# Antibody replacements against a Paenibacillus ketopantoate hydroxymethyltransferase

The target is ketopantoate hydroxymethyltransferase from Paenibacillus.

Target sequence: MISSILLQEMAQHVNRRIAKVVLNHSVEITDFQIKDVSEQEVLMEYIIPAGAAETVTLIELQDEAGTVLTSNPVFIPLTTDTLIKHSIAIKEVA

Starting Fv, with heavy (HC) and light (LC) chains each numbered sequentially: VH: QVQLVQSGAEVKKPGSSVKVSCKASGGTFSNDVISWVRQAPGQGLEWMGGIIPIFDAANYAQKFQGRVTITADESTSTAYMELSSLRSEDTAVYYCARADEGISYWYFDVWGQGTTVTVSS VL: QSVLTQPPSVSEAPRQRVTISCSGSSSNIGRMDVNWYQQLPGKAPKLLIYYNDQRPSGVSDRFSGSKSGTSASLAISGLQSEDEADYYCAAWDISSIAEVFGGGTQLTVL

Predicted structure:
Amino acid sequence: MISSILLQEMAQHVNRRIAKVVLNHSVEITDFQIKDVSEQEVLMEYIIPAGAAETVTLIELQDEAGTVLTSNPVFIPLTTDTLIKHSIAIKEVA
Amino acid sequence: QVQLVQSGAEVKKPGSSVKVSCKASGGTFSNDVISWVRQAPGQGLEWMGGIIPIFDAANYAQKFQGRVTITADESTSTAYMELSSLRSEDTAVYYCARADEGISYWYFDVWGQGTTVTVSS
Amino acid sequence: QSVLTQPPSVSEAPRQRVTISCSGSSSNIGRMDVNWYQQLPGKAPKLLIYYNDQRPSGVSDRFSGSKSGTSASLAISGLQSEDEADYYCAAWDISSIAEVFGGGTQLTVL
């Protein structure tokens, strides 16, 4: 079994590599309200401002160079500022 | 464990409407995506749409736009799919399904048992 | 009229290996992960493969998935009679903002 220490270190590496949120391939968010590692998870919270788009249909996490690290298909109409709680768990696959 | 339990079989006349329920247990209903997928007899799977209950945000496949309404009641952890102006080709098994990982349209790891809707005169 | 293209049927002898292809486009398989579902006769579909090549708990390692470009493949090794089912590929399509399925492949174990 992979140790919890190593899984936590992997989560810390993922957290360091994530630099920004990109919505619908165009709108960038770089200001995270929360961006931390807890145990074996990367925990993020960020606000999508009302008016950034009519509807968010894709959320990407990217590194500083613009490499897509994750892609999340969604359907979120932006009638108000919207808080997104986003986590990535690092798990051993049996 | 997450379970999805659907309402019972329905027999409907052409031109009427049907509303199928999907009650979730053992999960975080409000932050899930609940999708509806149908299967006509001898045919493949067809995605109809889905909803993210916490945002009250329904998304419909183009083919069903204007005839389907998907809703959710967070207080009862129940999603609903209503299909109007029924035709004989709407005879199918209707499934609800969800992914376990938040508000994203991922994959469907939990499926309801299916609801048979028969449209005949 | 399915967005993803699968062969309508495949067959192979017991204990052999079969592959099921799934062909899509740059707006779905080219950009999004592929999932596979098994549907036994008279049953609801069951998740078989997600994120291109991941198996849920309880799915045999005889099932494997892969993706290349705009195409995906499901492989089933050591075929058994209980593998007789319909198999569907699926992916999110970013252009239509919808989940799309293949037409399904009926597997027969001869």
């Amino acid at each position: 079994m992979i140790s919890s220490i190593l899984l936590q270190e992997m989560a810390q590496h993922v957290n360091r590599r994530i630099a920004k949120v990109v919505l619908n391939h165009s709108v960038e968010i770089t200001d995270f309200q929360i961006k931390d590692v807890s145990e074996q998870e990367v925990l993020m919270e960020y606000i999508i401002p009302a008016g950034a788009a009519e509807t968010v249909t894709l959320i990407e996490l990217q590194d500083e160079a613009g490499t897509v690290l994750t892609s999340n298909p969604v359907f979120i109409p932006l009638t108000t500022d919207t808080l997104i709680k986003h986590s990535i768990a690092i798990k051993e696959v049996a | 464990q997450v379970q999805l339990v659907q309402s019972g079989a329905e027999v409907k006349k052409p031109g009427s409407s049907v509303k199928v329920s999907c009650k979730a247990s053992g999960g975080t209903f409000s932050n899930d995506v609940i999708s509806w997928v149908r299967q006509a007899p001898g045919q493949g799977l067809e995605w109809m749409g889905g909803i993210i209950p916490i945002f009250d945000a329904a998304n419909y496949a183009q083919k069903f736009q204007g005839r389907v309404t998907i809703t959710a009641d967070e207080s009862t952890s129940t999603a609903y799919m209503e299909l109007s102006s029924l035709r004989s080709e709407d005879t199918a098994v209707y499934y609800c399904a969800r992914a376990d990982e938040g508000i994203s349209y991922w994959y469907f790891d939990v499926w309801g048992q299916g609801t048979t809707v028969t449209v005949s005169s | 009229q399915s967005v993803l293209t699968q062969p309508p049927s495949v067959s192979e002898a017991p204990r052999q290996r079969v592959t099921i292809s799934c062909s899509g486009s740059s707006s779905n398989i080219g950009r999004m992960d592929v999932n596979w579902y098994q549907q036994l006769p008279g049953k609801a579909p069951k998740l078989l493969i997600y994120y291109n090549d991941q198996r849920p708990s309880g799915v045999s390692d005889r099932f494997s998935g892969s993706k290349s470009g705009t195409s995906a493949s499901l492989a089933i090794s050591g075929l058994q009679s209980e593998d007789e089912a319909d198999y569907y590929c699926a992916a999110w399509d970013i252009s239509s903002i919808a989940e799309v399925f293949g037409g399904g492949t009926q597997l027969t174990v001869l």

All structures and outcomes here are computed predictions, and none has been verified by measurement.

## 1. HC p.Ala57Pro + p.Ile103Asn

HC Ala57, in CDR-H2, grazes target Phe75 and Pro77, while HC Ile103, in CDR-H3, rests against target Val74. This mutant should bind far less tightly than the starting design, and the model cannot place it with confidence. Proline may strain its loop, or polar asparagine may suit the hydrophobic valine poorly.

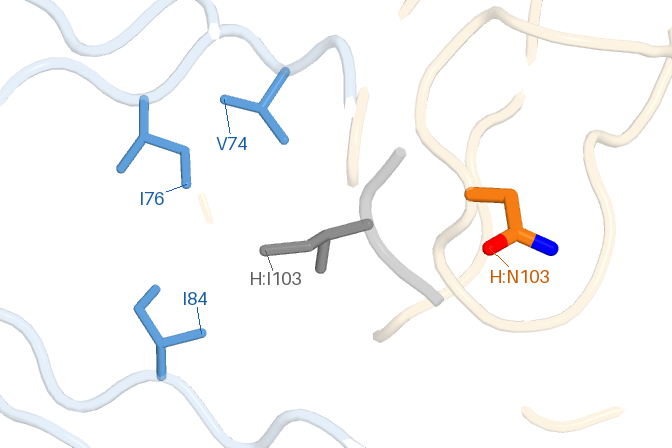
HC p.Ile103Asn on the earlier pose near target Val74, Ile76 and Ile84, with the old side chain gray, the new one orange and the target blue. Only one of the repeated predictions is pictured each time, with dashes for its possible hydrogen bonds; only those that persist from model to model count as bonds in the text.

## 2. HC p.Phe55Leu + LC p.Ile97Phe

HC Phe55, in CDR-H2, lies against target Ile76 and Thr82. LC Ile97, in CDR-L3, meets target Thr57 and Phe75. Together, the replacements sharply impair predicted binding and leave no reliable pose. Both remain hydrophobic, so shape may be the problem: one site loses a ring and the other must accommodate one.

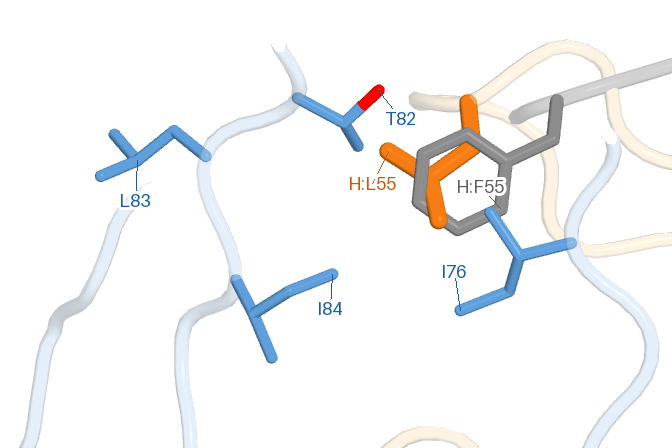
HC p.Phe55Leu near target Ile76, Thr82 and Ile84.

## 3. HC p.Tyr105Glu

HC Tyr105, in CDR-H3, covers target Pro73 and Val74 and forms a backbone-to-backbone hydrogen bond with Pro73. With glutamate here, modelled binding deteriorates steeply and the binder's placement becomes uncertain. A charged carboxylate is probably a poor substitute for an aromatic ring on this nonpolar patch.

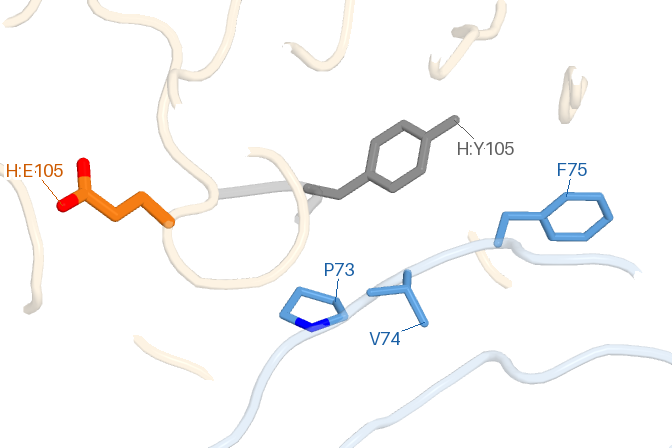
HC p.Tyr105Glu on the earlier pose beside target Pro73, Val74 and Phe75.

## 4. HC p.Ile52Val + p.Phe55Trp

In CDR-H2, HC Ile52 brushes target Phe75 and Ile76, and HC Phe55 sits on target Ile76 and Thr82. If both replacements were made, binding would probably be severely compromised. No dependable complex emerges. Tryptophan may be too large for the site, though the smaller valine could also contribute.

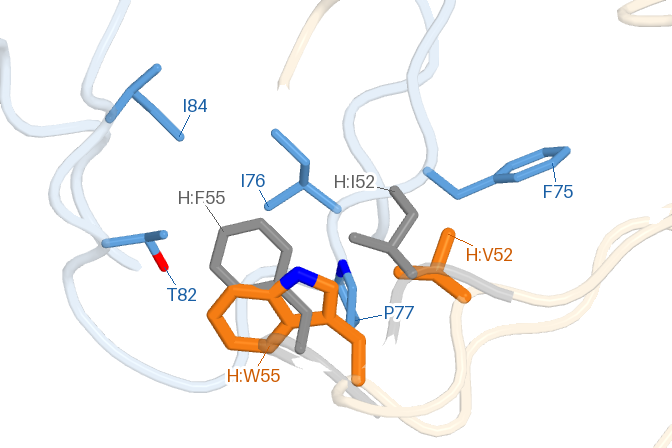
HC p.Ile52Val + p.Phe55Trp near target Phe75, Ile76 and Thr82.

## 5. HC p.Ile103Leu + p.Trp106Gly

HC Ile103 contacts target Val74, and its CDR-H3 neighbour Trp106 spans target Ser71, Asn72 and Pro73. The pair likely makes the antibody a tighter binder, and both replacements are carried forward.

HC Leu103 only skims target Pro73 and Val74, and HC Gly106 has no lasting contact, so the contacts do not explain the gain. Swapping a bulky ring for flexible glycine might let the loop settle, but neither replacement is tested alone.

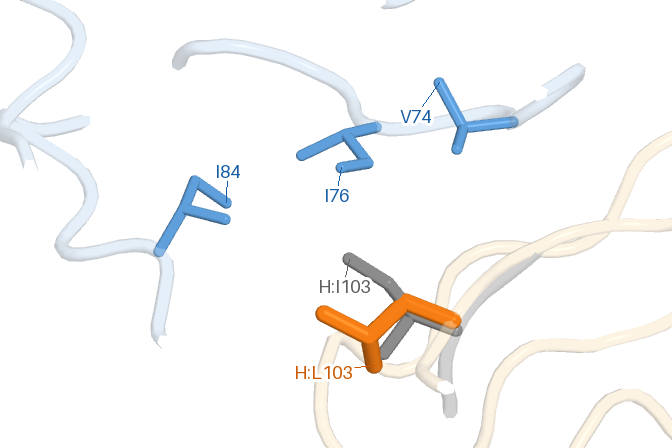
HC p.Ile103Leu near target Val74, Ile76 and Ile84.

## 6. HC p.Asn59Arg + p.Tyr105Met

HC Asn59, in CDR-H2, leans on target Phe75, while HC Tyr105 holds target Pro73 and Val74. The mutant should bind much less tightly than the best design so far, and its pose is unresolved. Arginine may crowd the phenylalanine, and methionine, although hydrophobic, lacks tyrosine's flat face.

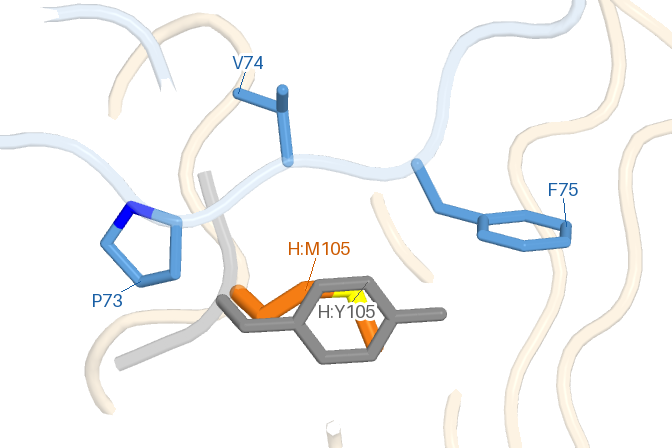
HC p.Tyr105Met beside target Pro73, Val74 and Phe75.

## 7. HC p.Tyr105Thr

Threonine takes the place of the HC ring lying over target Pro73 and Val74. This greatly weakens predicted binding, with no trustworthy docking. Threonine retains a hydroxyl group but is probably too short to cover the same surface.

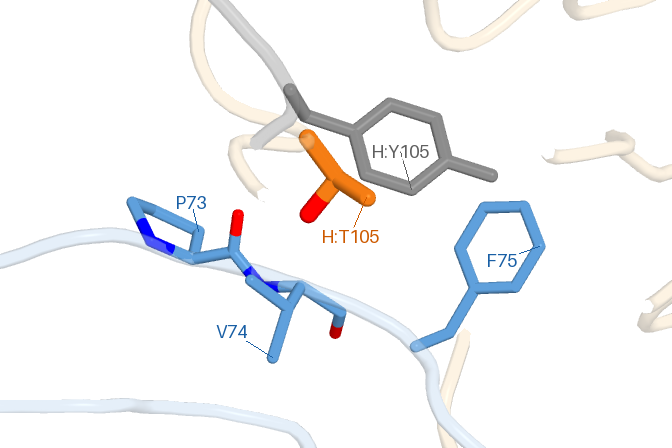
HC p.Tyr105Thr beside target Pro73, Val74 and Phe75.

## 8. HC p.Asn59Phe + p.Leu103Val

HC Asn59 abuts target Phe75, and HC Leu103 lightly touches target Pro73 and Val74. Computed binding falls far below that of the best design so far, and the model finds no convincing arrangement. The new ring may not fit, or valine may have too little reach.

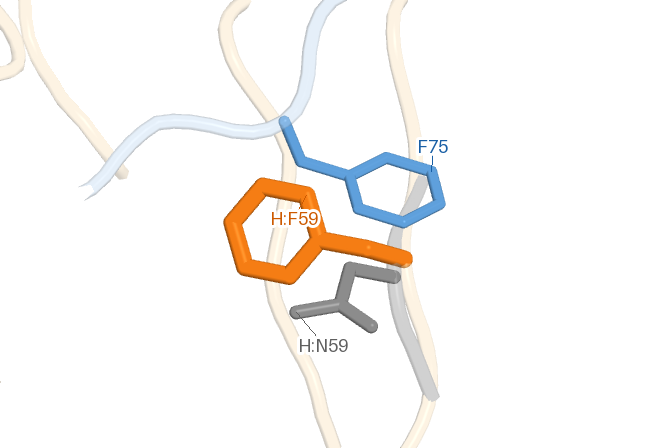
HC p.Asn59Phe on the earlier pose beside target Phe75.

## 9. HC p.Tyr105Arg

Arginine replaces HC Tyr105, the partner of target Pro73 and Val74. Binding would probably suffer badly, and the pose is again in doubt. Both charges have now fared poorly here, which suggests that the patch needs a broad, uncharged surface.

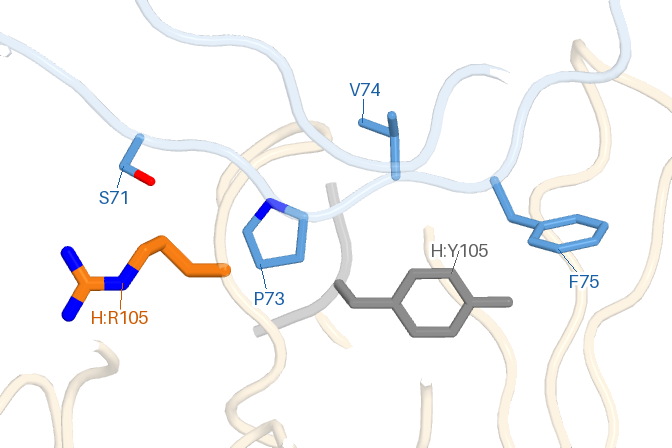
HC p.Tyr105Arg on the earlier pose near target Ser71, Pro73, Val74 and Phe75.

## 10. HC p.Asn59Phe

This time only HC Asn59, next to target Phe75, changes. The replacement likely makes a far looser binder, with no well-defined pose. It could therefore account for the result of mutant 8 by itself. Two phenyl rings can stack favorably, but there may be no room to do so here.

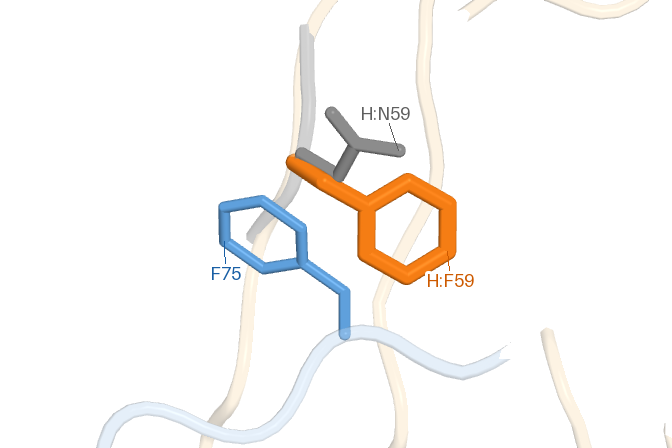
HC p.Asn59Phe alone, on the earlier pose beside target Phe75.

## 11. HC p.Ala58Tyr + LC p.Trp92Val

HC Ala58, in CDR-H2, just reaches target Phe75. LC Trp92, in CDR-L3, presses against target Pro73. This mutant should bind far more weakly than the best design so far, and it cannot be positioned reliably. Aromatic rings pair well with proline, so losing tryptophan may be costly, though the added tyrosine could also clash.

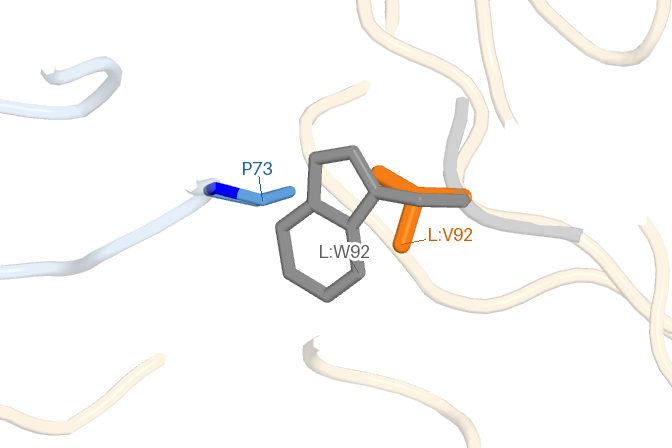
LC p.Trp92Val beside target Pro73.

## 12. LC p.Trp92Leu + p.Ile97Ser

Within CDR-L3, LC Trp92 contacts target Pro73 and LC Ile97 contacts target Thr57. The combination heavily impairs predicted binding and yields no credible complex. Both side chains shrink, plausibly stripping away hydrophobic packing, but their effects cannot be separated.

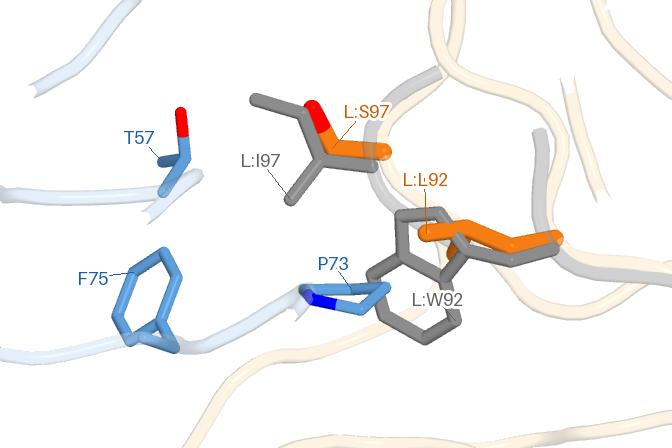
LC p.Trp92Leu + p.Ile97Ser near target Thr57, Pro73 and Phe75.

## 13. LC p.Arg31Tyr

LC Arg31, in CDR-L1, forms a hydrogen bond with target His25. With tyrosine here, modelled binding improves, and this mutant becomes the best design so far.

LC Tyr31 nestles against target Leu58 and Ser71 and makes hydrogen bonds to target Glu60 and Ser71. Tyrosine seems suited to this mixed surface, offering a ring for the leucine and a hydroxyl for the polar residues.

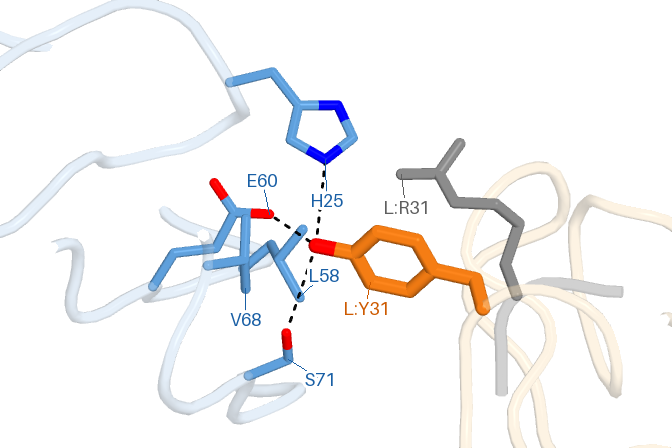
LC p.Arg31Tyr among target His25, Leu58, Glu60 and Ser71.

## 14. HC p.Asn59Ile

Isoleucine replaces the HC asparagine resting on target Phe75. If this change were made, binding would probably be weakened. HC Ile59 still meets Phe75, so the contacts offer no clear explanation. As with arginine and phenylalanine, extra bulk may be unwelcome here.

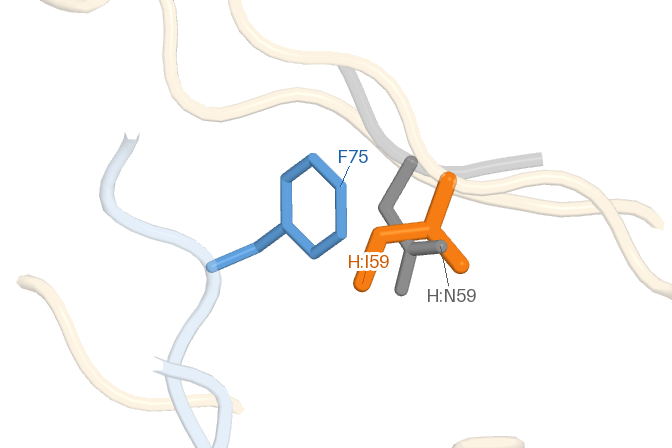
HC p.Asn59Ile beside target Phe75.

## 15. HC p.Ile52Asn + LC p.Ile94Leu

HC Ile52 grazes target Phe75, and LC Ile94, in CDR-L3, has only glancing contact with target His25 and Leu58. The pair likely gives a tighter binder than the best design so far, and both replacements are kept.

LC Leu94 now sits firmly against target Leu58, while HC Asn52 makes no consistent contact. LC Tyr31 loses its packing and hydrogen bond with target Ser71. Leucine's different branching may fit the target better, though the gain cannot be assigned to either replacement.

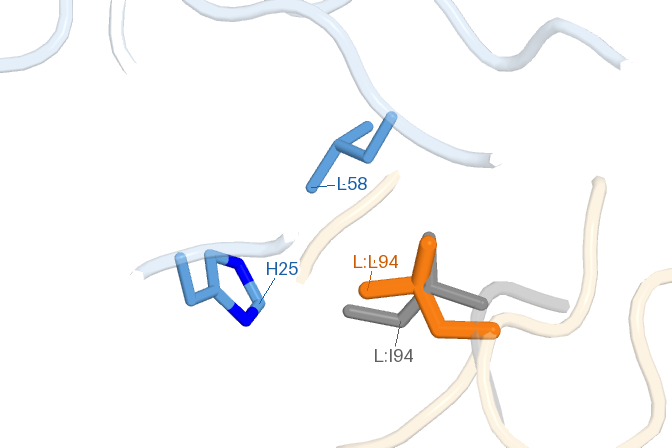
LC p.Ile94Leu near target His25 and Leu58.

## 16. HC p.Tyr105Gln

HC Tyr105 still provides a backbone hydrogen bond to target Pro73 and packing over Pro73 and Val74. The glutamine mutant should bind much less tightly than the best design so far.

HC Gln105 keeps the backbone bond but loses the packing. Elsewhere, HC Leu103 picks up target His86, and LC Tyr31 regains target Ser71 while losing a hydrogen bond to target His25. The backbone bond evidently is not enough, which again points to the ring.

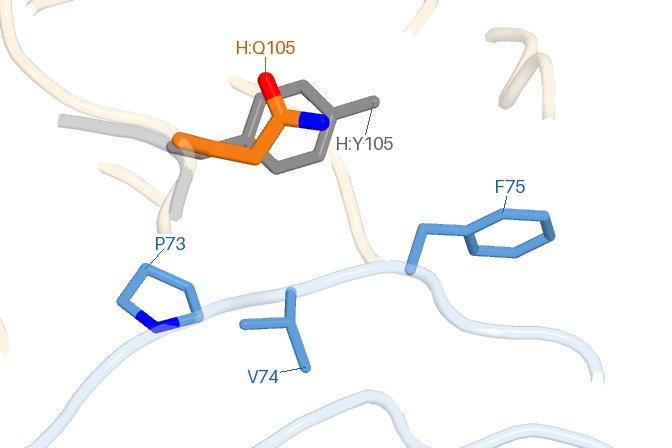
HC p.Tyr105Gln beside target Pro73, Val74 and Phe75.

## The resulting design

Mutant 15 is the best overall, carrying HC p.Ile52Asn + p.Ile103Leu + p.Trp106Gly and LC p.Arg31Tyr + p.Ile94Leu. It is predicted to bind far better than the starting design, and its interface is modelled with confidence.

Final sequence: VH: QVQLVQSGAEVKKPGSSVKVSCKASGGTFSNDVISWVRQAPGQGLEWMGGINPIFDAANYAQKFQGRVTITADESTSTAYMELSSLRSEDTAVYYCARADEGLSYGYFDVWGQGTTVTVSS VL: QSVLTQPPSVSEAPRQRVTISCSGSSSNIGYMDVNWYQQLPGKAPKLLIYYNDQRPSGVSDRFSGSKSGTSASLAISGLQSEDEADYYCAAWDLSSIAEVFGGGTQLTVL

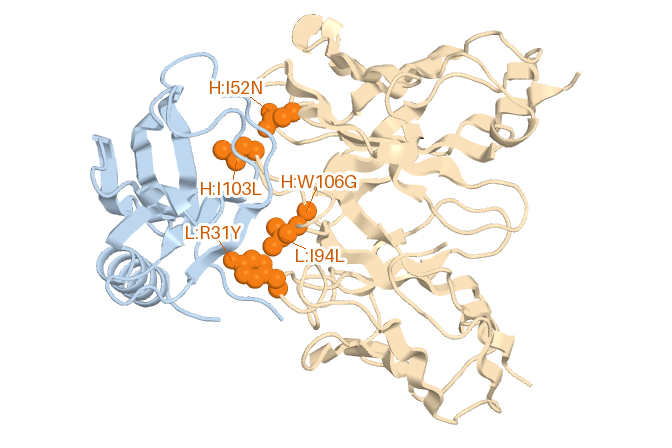
The whole final complex, with the target pale blue, the binder pale orange and the side chains that differ from the start as orange spheres.

## What this target wants

The predictions favor a binder centered on the largely nonpolar target stretch from Asn72 to Pro77. They most clearly favor tyrosine at HC 105, covering target Pro73 and Val74. HC Ser104 adds a hydrogen bond to target Asn72, and LC Met32 and Trp92 also meet Pro73. Compact HC Asn59 suits target Phe75, while HC Ala57 rests on target Pro77.

At a second patch, the predictions favor LC Tyr31, which lies against target Leu58 and hydrogen-bonds to target His25 and Glu60. LC Leu94, also on Leu58, is favored together with HC Asn52, as HC Leu103, on target Val74, is with HC Gly106.

They disfavor removing the ring at HC 105 or adding bulk at HC 59. Keeping HC Phe55 on target Ile76 and Thr82, LC Trp92 on target Pro73 and LC Ile97 on target Thr57 also looks prudent, although these three were only changed alongside other replacements.